The target is the putative ribosomal RNA large subunit methyltransferase H of Methanococcus maripaludis.

Target sequence: MNITIISVGKIKEKYLSDAINEYSKRISRYSKIDIIEVADEKTPENPSEVEKSKILEKEAERILKYLKKDSFLITLEILGKELTSESLAKKINDLSISGKSDITFIIGGSLGLSKNISEISDFKLSFSKMTFPHQLMRVILLEQVYRSFRIINGEPYHK

Starting minibinder sequence: SREEKEEIFSKYMEKFGETLKEDYKEDGMSDEEAEEKTDKFLSEMWEYFERFLDKQEAQEEAQQ

Computed backbone of the complex, before any changes:
């Protein structure tokens, strides 16, 4: 099982980077995990819709460089489907059993994800209908991936 | 409104905090150590979220 996380932008807070390292270590007991950070574009003050679209296209190009052809693509989107920890675990397990052992999660930057990336997504996942800071989303995702493996292996988890 | 956003995030933090405590206890922490480490992390998450909201409000005022 291979898990890849592609995120736009840098983690700027030490407590977040520490948490990411900690959960990556926990996940590595169950799966190979790769965390790929791609550069965000500088966003001008009050960008026009055209400027936003160009930024998103450049960020999408960087994401696509790391995207494996055969990977099952899960994008984090506010309008995606909300899953319980149990449902996410079941989805990961079902993909593994069906032979789709490469899963790639994509977290966009402050402007979200381009349409190109969203349109090629195999599954759109939502953790909240409200926009959270994208750096926090990385920690949240990694904890949920870890929890999914705990559930898959019949190990204790939060009730 | 800001109050609504804070309420939504606070409810999420409460659930996430329960999750973090369990993860820390599985690493061998006592209940007290896990709670203390979790509370520290949630405090830092809350401060970051408040700064995020402050930045959004400043941007909205600049557009008026």
């Amino acid at each position: 099982m291979n898990i890849t996380i592609i995120s736009v932008g840098k983690i700027k807070e030490k407590y977040l980077s520490d948490a990411i390292n900690e959960y990556s270590k926990r996940i590595s007991r169950y799966s190979k995990i790769d965390i790929i950070e791609v550069a965000d574009e500088k966003t001008p003050e009050n960008p026009s819709e055209v400027e936003k679209s160009k930024i998103l296209e450049k960020e999408a190009e960087r994401i696509l460089k790391y995207l494996k052809k055969d990977s099952f693509l899960i994008t984090l989107e506010i309008l995606g489907k909300e899953l319980t920890s149990e449902s996410l675990a079941k989805k990961i397990n079902d993909l593994s059993i069906s032979g789709k052992s490469d899963i790639t999660f994509i977290i966009g930057g402050s402007l979200g994800l381009s349409k190109n990336i969203s349109e090629i997504s195999d599954f759109k996942l939502s953790f909240s209908k409200m926009t959270f800071p994208h750096q926090l989303m990385r920690v949240i995702l990694l904890e949920q991936v870890y929890r999914s493996f705990r559930i898959i292996n019949g190990e204790p988890y939060h009730k | 409104s800001r109050e609504e956003k804070e309420e939504i995030f606070s409810k999420y933090m409460e659930k996430f905090g329960e999750t973090l405590k369990e993860d820390y206890k599985e690493d061998g922490m006592s209940d007290e150590e896990a709670e203390e480490k979790t509370d520290k992390f949630l405090s830092e998450m809350w401060e970051y979220f408040e700064r995020f909201l402050d930045k959004q409000e400043a941007q909205e005022e600049a557009q008026q």

The structures and binding outcomes here are all computed predictions, with no measured affinities behind them.

## Histidine at 41

What does F41H do, given that F41, on the binder's second helix, rests against the target's Y15, A19 and V139? Predicted affinity decreases sharply. Histidine keeps only the contact with Y15, probably because its smaller, more polar ring suits this greasy patch poorly.

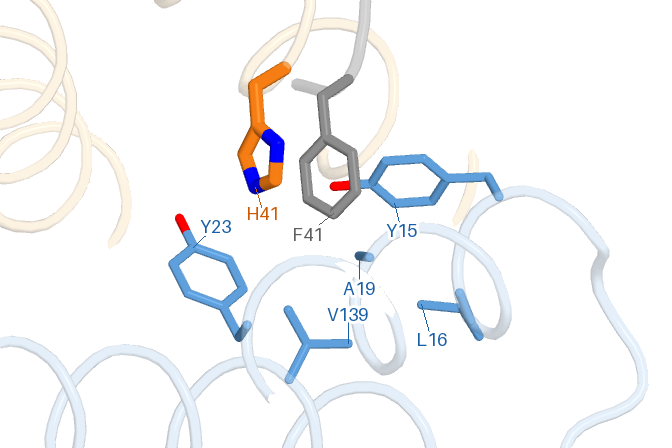
F41H beside target Y15, A19 and V139, with the old side chain gray, the new one orange and target residues blue. Throughout, dashed lines are the polar contacts of just the one model drawn; the text goes by what most predictions agree on, which may be fewer bonds.

## Positions 23 and 45

How does D23E fare with M45W? On the first helix, binder D23 touches target Y23 and Y146 and pairs with R147, close to the like-charged E143. Binder M45 only grazes target Y15 and L136.

The design is expected to be a weaker binder. The glutamate pairs with R26 instead of R147 and remains near E143, while the tryptophan meets L136 and I140. Either the shifted salt bridge or the added bulk could be responsible.

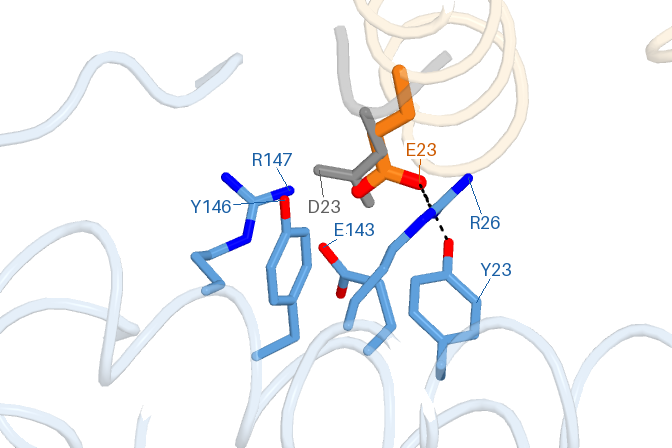
D23E among target Y23, R26, E143 and R147.

## Tryptophan at 41

Can F41W put a larger ring against target Y15, A19 and V139? The mutation is predicted to weaken binding. Tryptophan keeps A19 and V139 and hydrogen-bonds to Y15's backbone, but binder E44 loses its own bond to Y15. The larger ring may unsettle its neighbors.

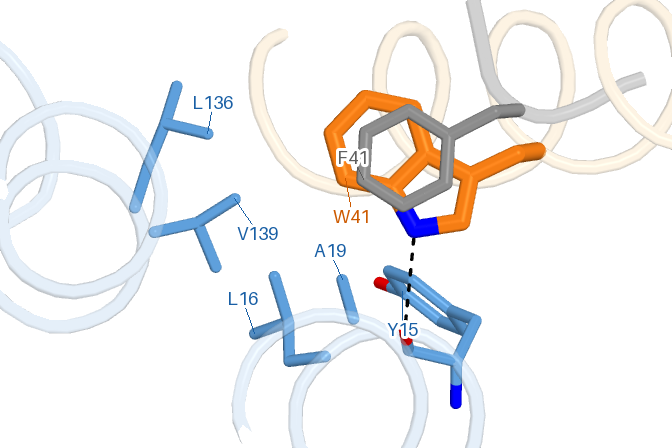
F41W with target Y15, A19 and V139.

## Positions 18 and 52

What follows from E18G with F52Q, when binder E18 has no steady partner and F52 lies against target P133? This design is a poorer predicted binder. Glutamine still reaches P133, and glycine just brushes target H158. Glycine may loosen the helix, or glutamine may cover proline less well; the two effects cannot be separated here.

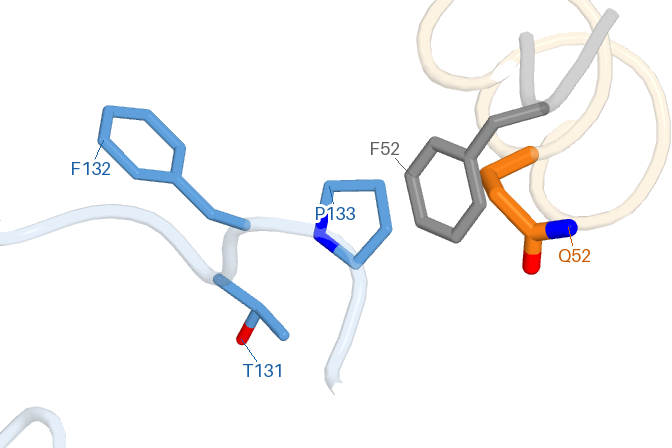
F52Q near target T131, F132 and P133.

## Lysine at 41

Would F41K, a flexible, charged chain in place of the ring, suit target Y15, A19 and V139? It is expected to reduce affinity greatly. No reliable bound arrangement emerges, plausibly because burying a charge on this nonpolar surface is costly.

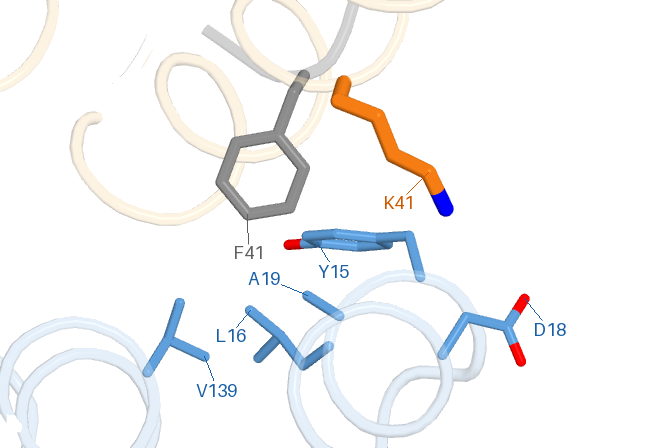
F41K with target Y15, D18, A19 and V139.

## Positions 16 and 41

What if F16Y accompanies F41W? Binder F16 sits against target I140 and E143, and F41 against the patch around A19. Predicted affinity decreases steeply, and the binder's placement becomes uncertain. Since F41W alone does less harm, the added hydroxyl at 16 probably contributes, at least in this pairing.

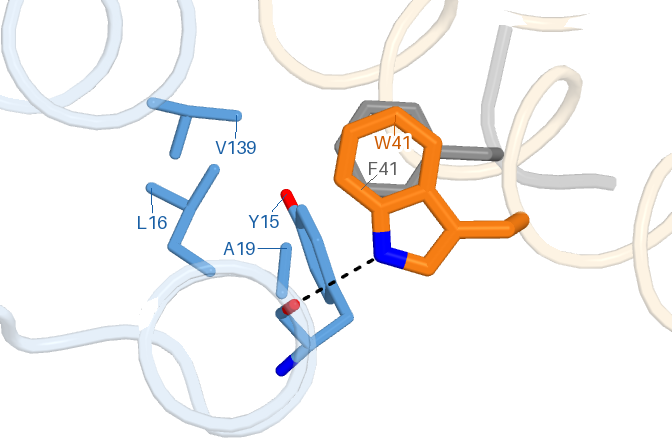
F41W in the double mutant, with target Y15, A19 and V139.

## Threonine at 20

Binder L20 leans on target Y23, so how does the polar substitution L20T fare? The result is a weaker predicted binder. Threonine hydrogen-bonds to Y23, but that apparently does not repay the loss of leucine's nonpolar contact.

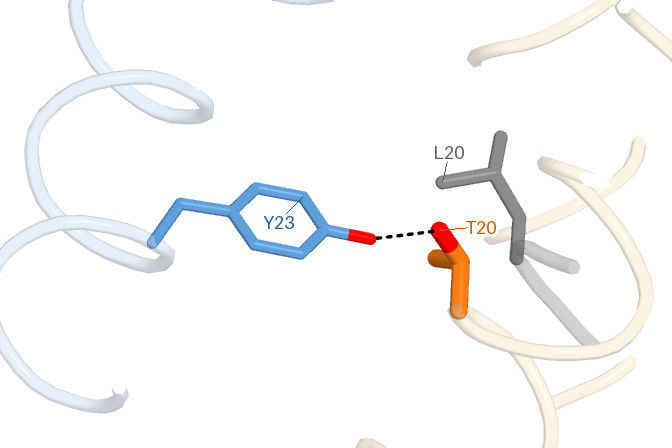
L20T beside target Y23.

## Isoleucine at 52

Does the contact with target P133 need an aromatic ring? F52I, which replaces that ring with a branched chain, leaves predicted affinity about the same. Isoleucine still meets P133, suggesting that another hydrophobic group can serve. The parent sequence stays as it is.

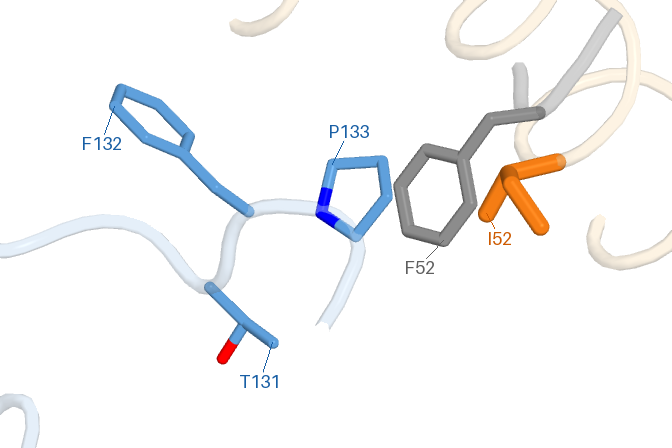
F52I against target P133, near T131 and F132.

## Tryptophan at 12

What does Y12W change where the binder's tyrosine meets target F132 and I140? Binding is predicted to be essentially unchanged, and the mutation is not kept. Tryptophan touches the same residues, so its extra surface seems to go unused.

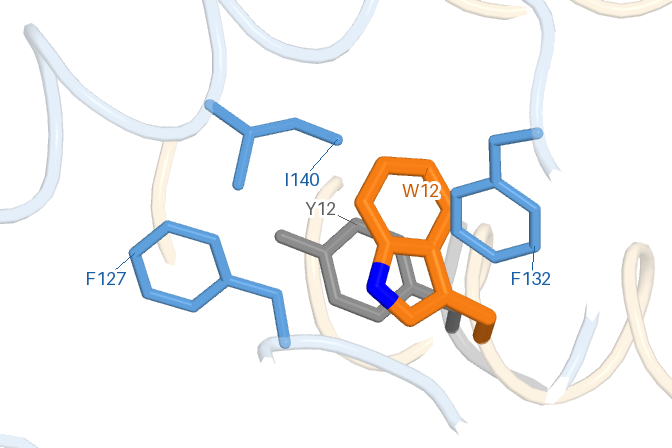
Y12W with target F127, F132 and I140.

## Serine at 19

Binder T19 touches target E143 and R147, with a backbone hydrogen bond to the latter. Does trimming its methyl group through T19S matter? Expected affinity hardly moves, and T19 stays. Serine hydrogen-bonds to both residues, perhaps offsetting lost contacts such as binder D23's salt bridge to R147.

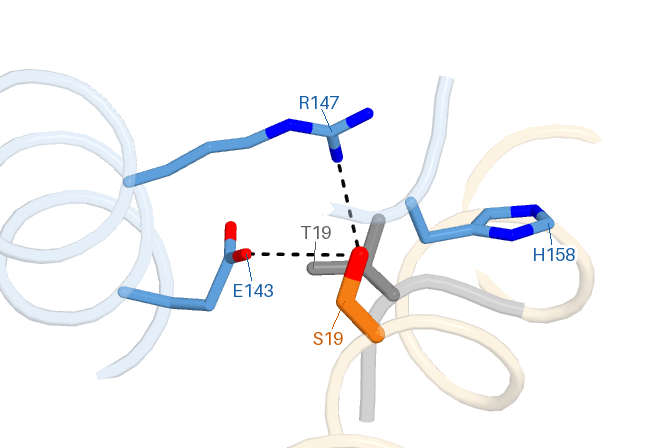
T19S near target E143, R147 and H158.

## Positions 41 and 44

How does F41K behave alongside E44N? Both original residues touch target Y15, and E44 also makes a backbone hydrogen bond with it. The design is expected to be a far weaker binder, with no dependable model of the complex. F41K does this alone, so we learn little about E44N.

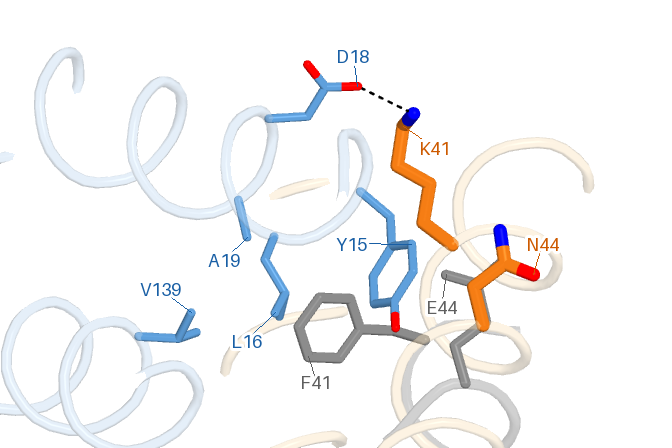
F41K and E44N with target Y15, D18, A19 and V139.

## Threonine at 41

Could F41T cover target Y15, A19 and V139 with a small, uncharged side chain? The mutation is predicted to weaken binding severely, leaving the docking unresolved. Taken together, the substitutions here suggest that the site needs both phenylalanine's size and its nonpolar character.

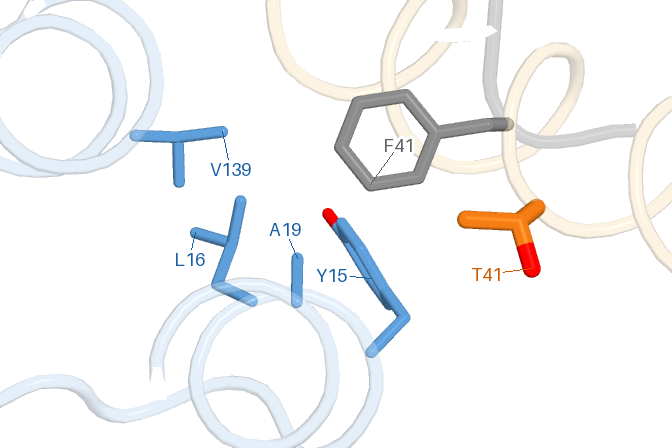
F41T with target Y15, A19 and V139.

## Tryptophan at 52

What happens when F52W enlarges the ring lying on target P133? Predicted affinity increases. Tryptophan extends across T131, F132 and P133, and covering more of this loop probably gives it an advantage over phenylalanine and isoleucine. F52W joins the parent sequence.

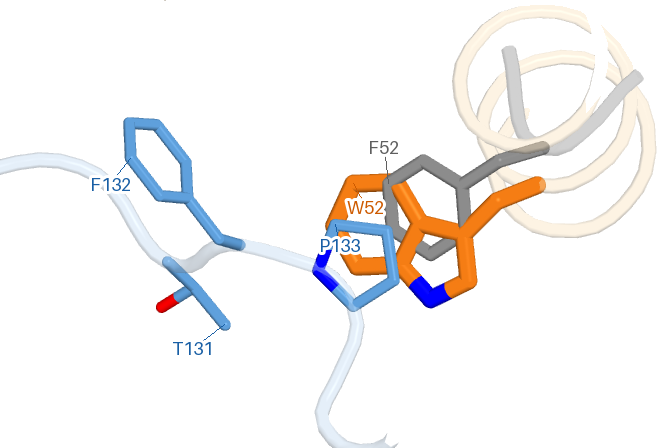
F52W along target T131, F132 and P133.

## Asparagine at 45

In the new parent sequence, binder M45 contacts target L136. What comes of M45N? The design is a much poorer predicted binder, and no trustworthy binding mode is found. A short polar amide likely leaves this hydrophobic spot unfilled and lacks hydrogen-bond partners there.

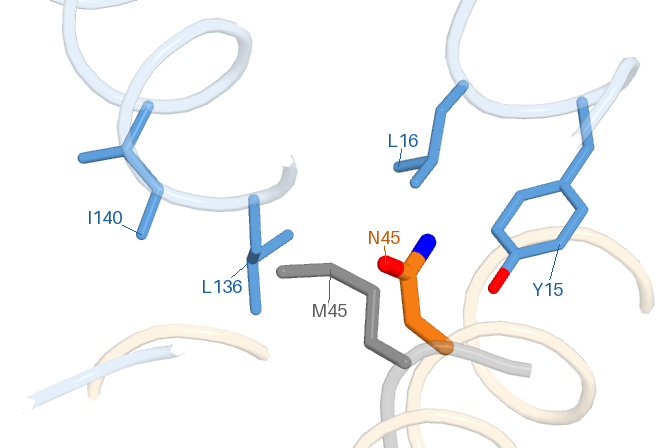
M45N near target Y15, L16, L136 and I140.

## Phenylalanine at 12

Binder Y12 now touches target F127, F132 and I140. Is its hydroxyl, removed by Y12F, needed? Predicted binding stays roughly level, and the parent sequence retains tyrosine. Phenylalanine loses F127 but keeps F132 and I140, as tryptophan did, so aromatic contact with those residues seems to be what counts.

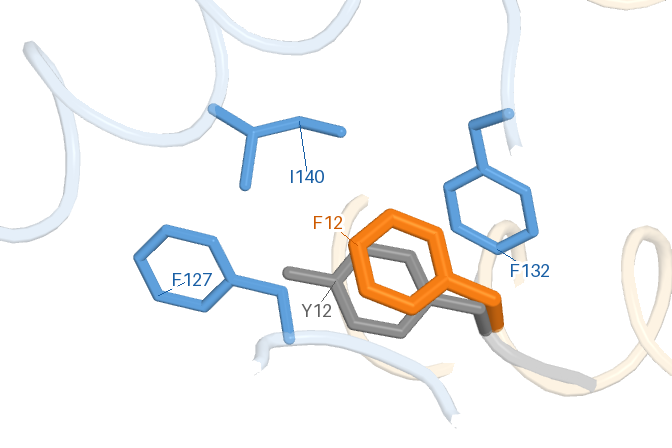
Y12F with target F127, F132 and I140.

## Positions 23 and 44

What is the effect of D23A with E44N? Binder D23 hydrogen-bonds to target Y23 and R26, touches Y146 and pairs with R147, while lying against the acidic E143. Binder E44 touches and hydrogen-bonds to target Y15.

The pair is expected to enhance affinity, and both mutations enter the parent sequence. Alanine rests against R26 and keeps the backbone hydrogen bond to it; asparagine touches Y15 without the former bond. Relieving repulsion from E143, which D23E would not have done, may outweigh the lost salt bridge, though neither mutation can be credited alone.

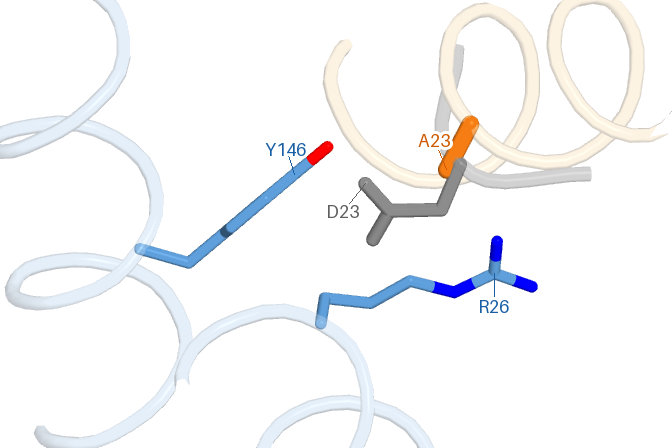
D23A near target R26 and Y146, with the old binder laid onto the new pose.

## Positions 9 and 48

Where does F9Y with Y48R lead? Binder F9 meets target F132, L136 and I140. Binder Y48 spreads over target E13, Y15, L16, P133, Q135 and L136, hydrogen-bonding to Q135.

Predicted affinity decreases greatly, so neither mutation is kept. Arginine gains a salt bridge to E13 and holds Q135 and L136, but gives up Y15, L16 and P133, while the new tyrosine loses I140. Reduced hydrophobic coverage at either site may be the cause.

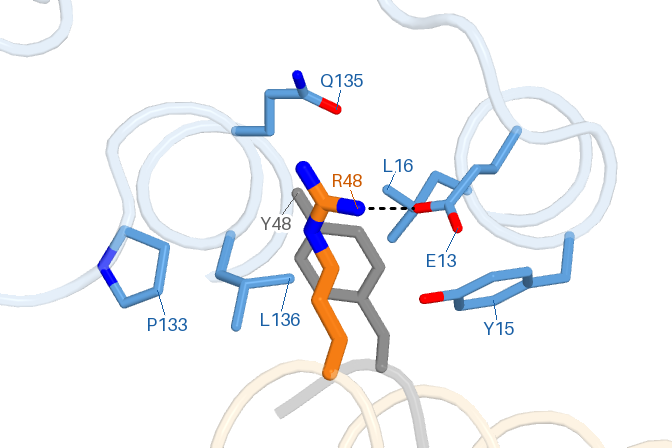
Y48R among target E13, Y15, L16, P133, Q135 and L136.

## What the target wants

The best design overall carries D23A, E44N and F52W, and is expected to be a far stronger binder than the starting sequence.

Final sequence: SREEKEEIFSKYMEKFGETLKEAYKEDGMSDEEAEEKTDKFLSNMWEYFERWLDKQEAQEEAQQ

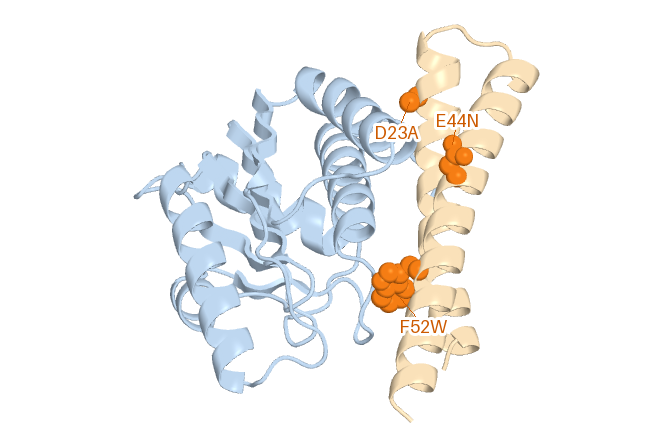
The final complex, with the target pale blue, the binder pale orange and side chains that differ from the start as orange spheres.

The predictions favor a well-fitted hydrophobic face. On the binder's second helix, that means phenylalanine at 41 by target A19, methionine at 45 among Y15, L16 and V139, and tryptophan at 52 over F132 and P133. On the first helix, they favor leucine at 20 against target Y23 and an aromatic ring at 12 against I140, whether tyrosine, phenylalanine or tryptophan. Binder F9, F16 and Y48 also seem worth keeping, although each was changed only alongside another mutation.

Around the polar rim, threonine or serine serves at binder position 19, and alanine at 23 is favored together with asparagine at 44. Avoid polar or charged residues at 41 and 45, extra bulk at 41, and possibly an acid close to target E143. In these models, a new hydrogen bond or salt bridge is a poor trade for close nonpolar contact.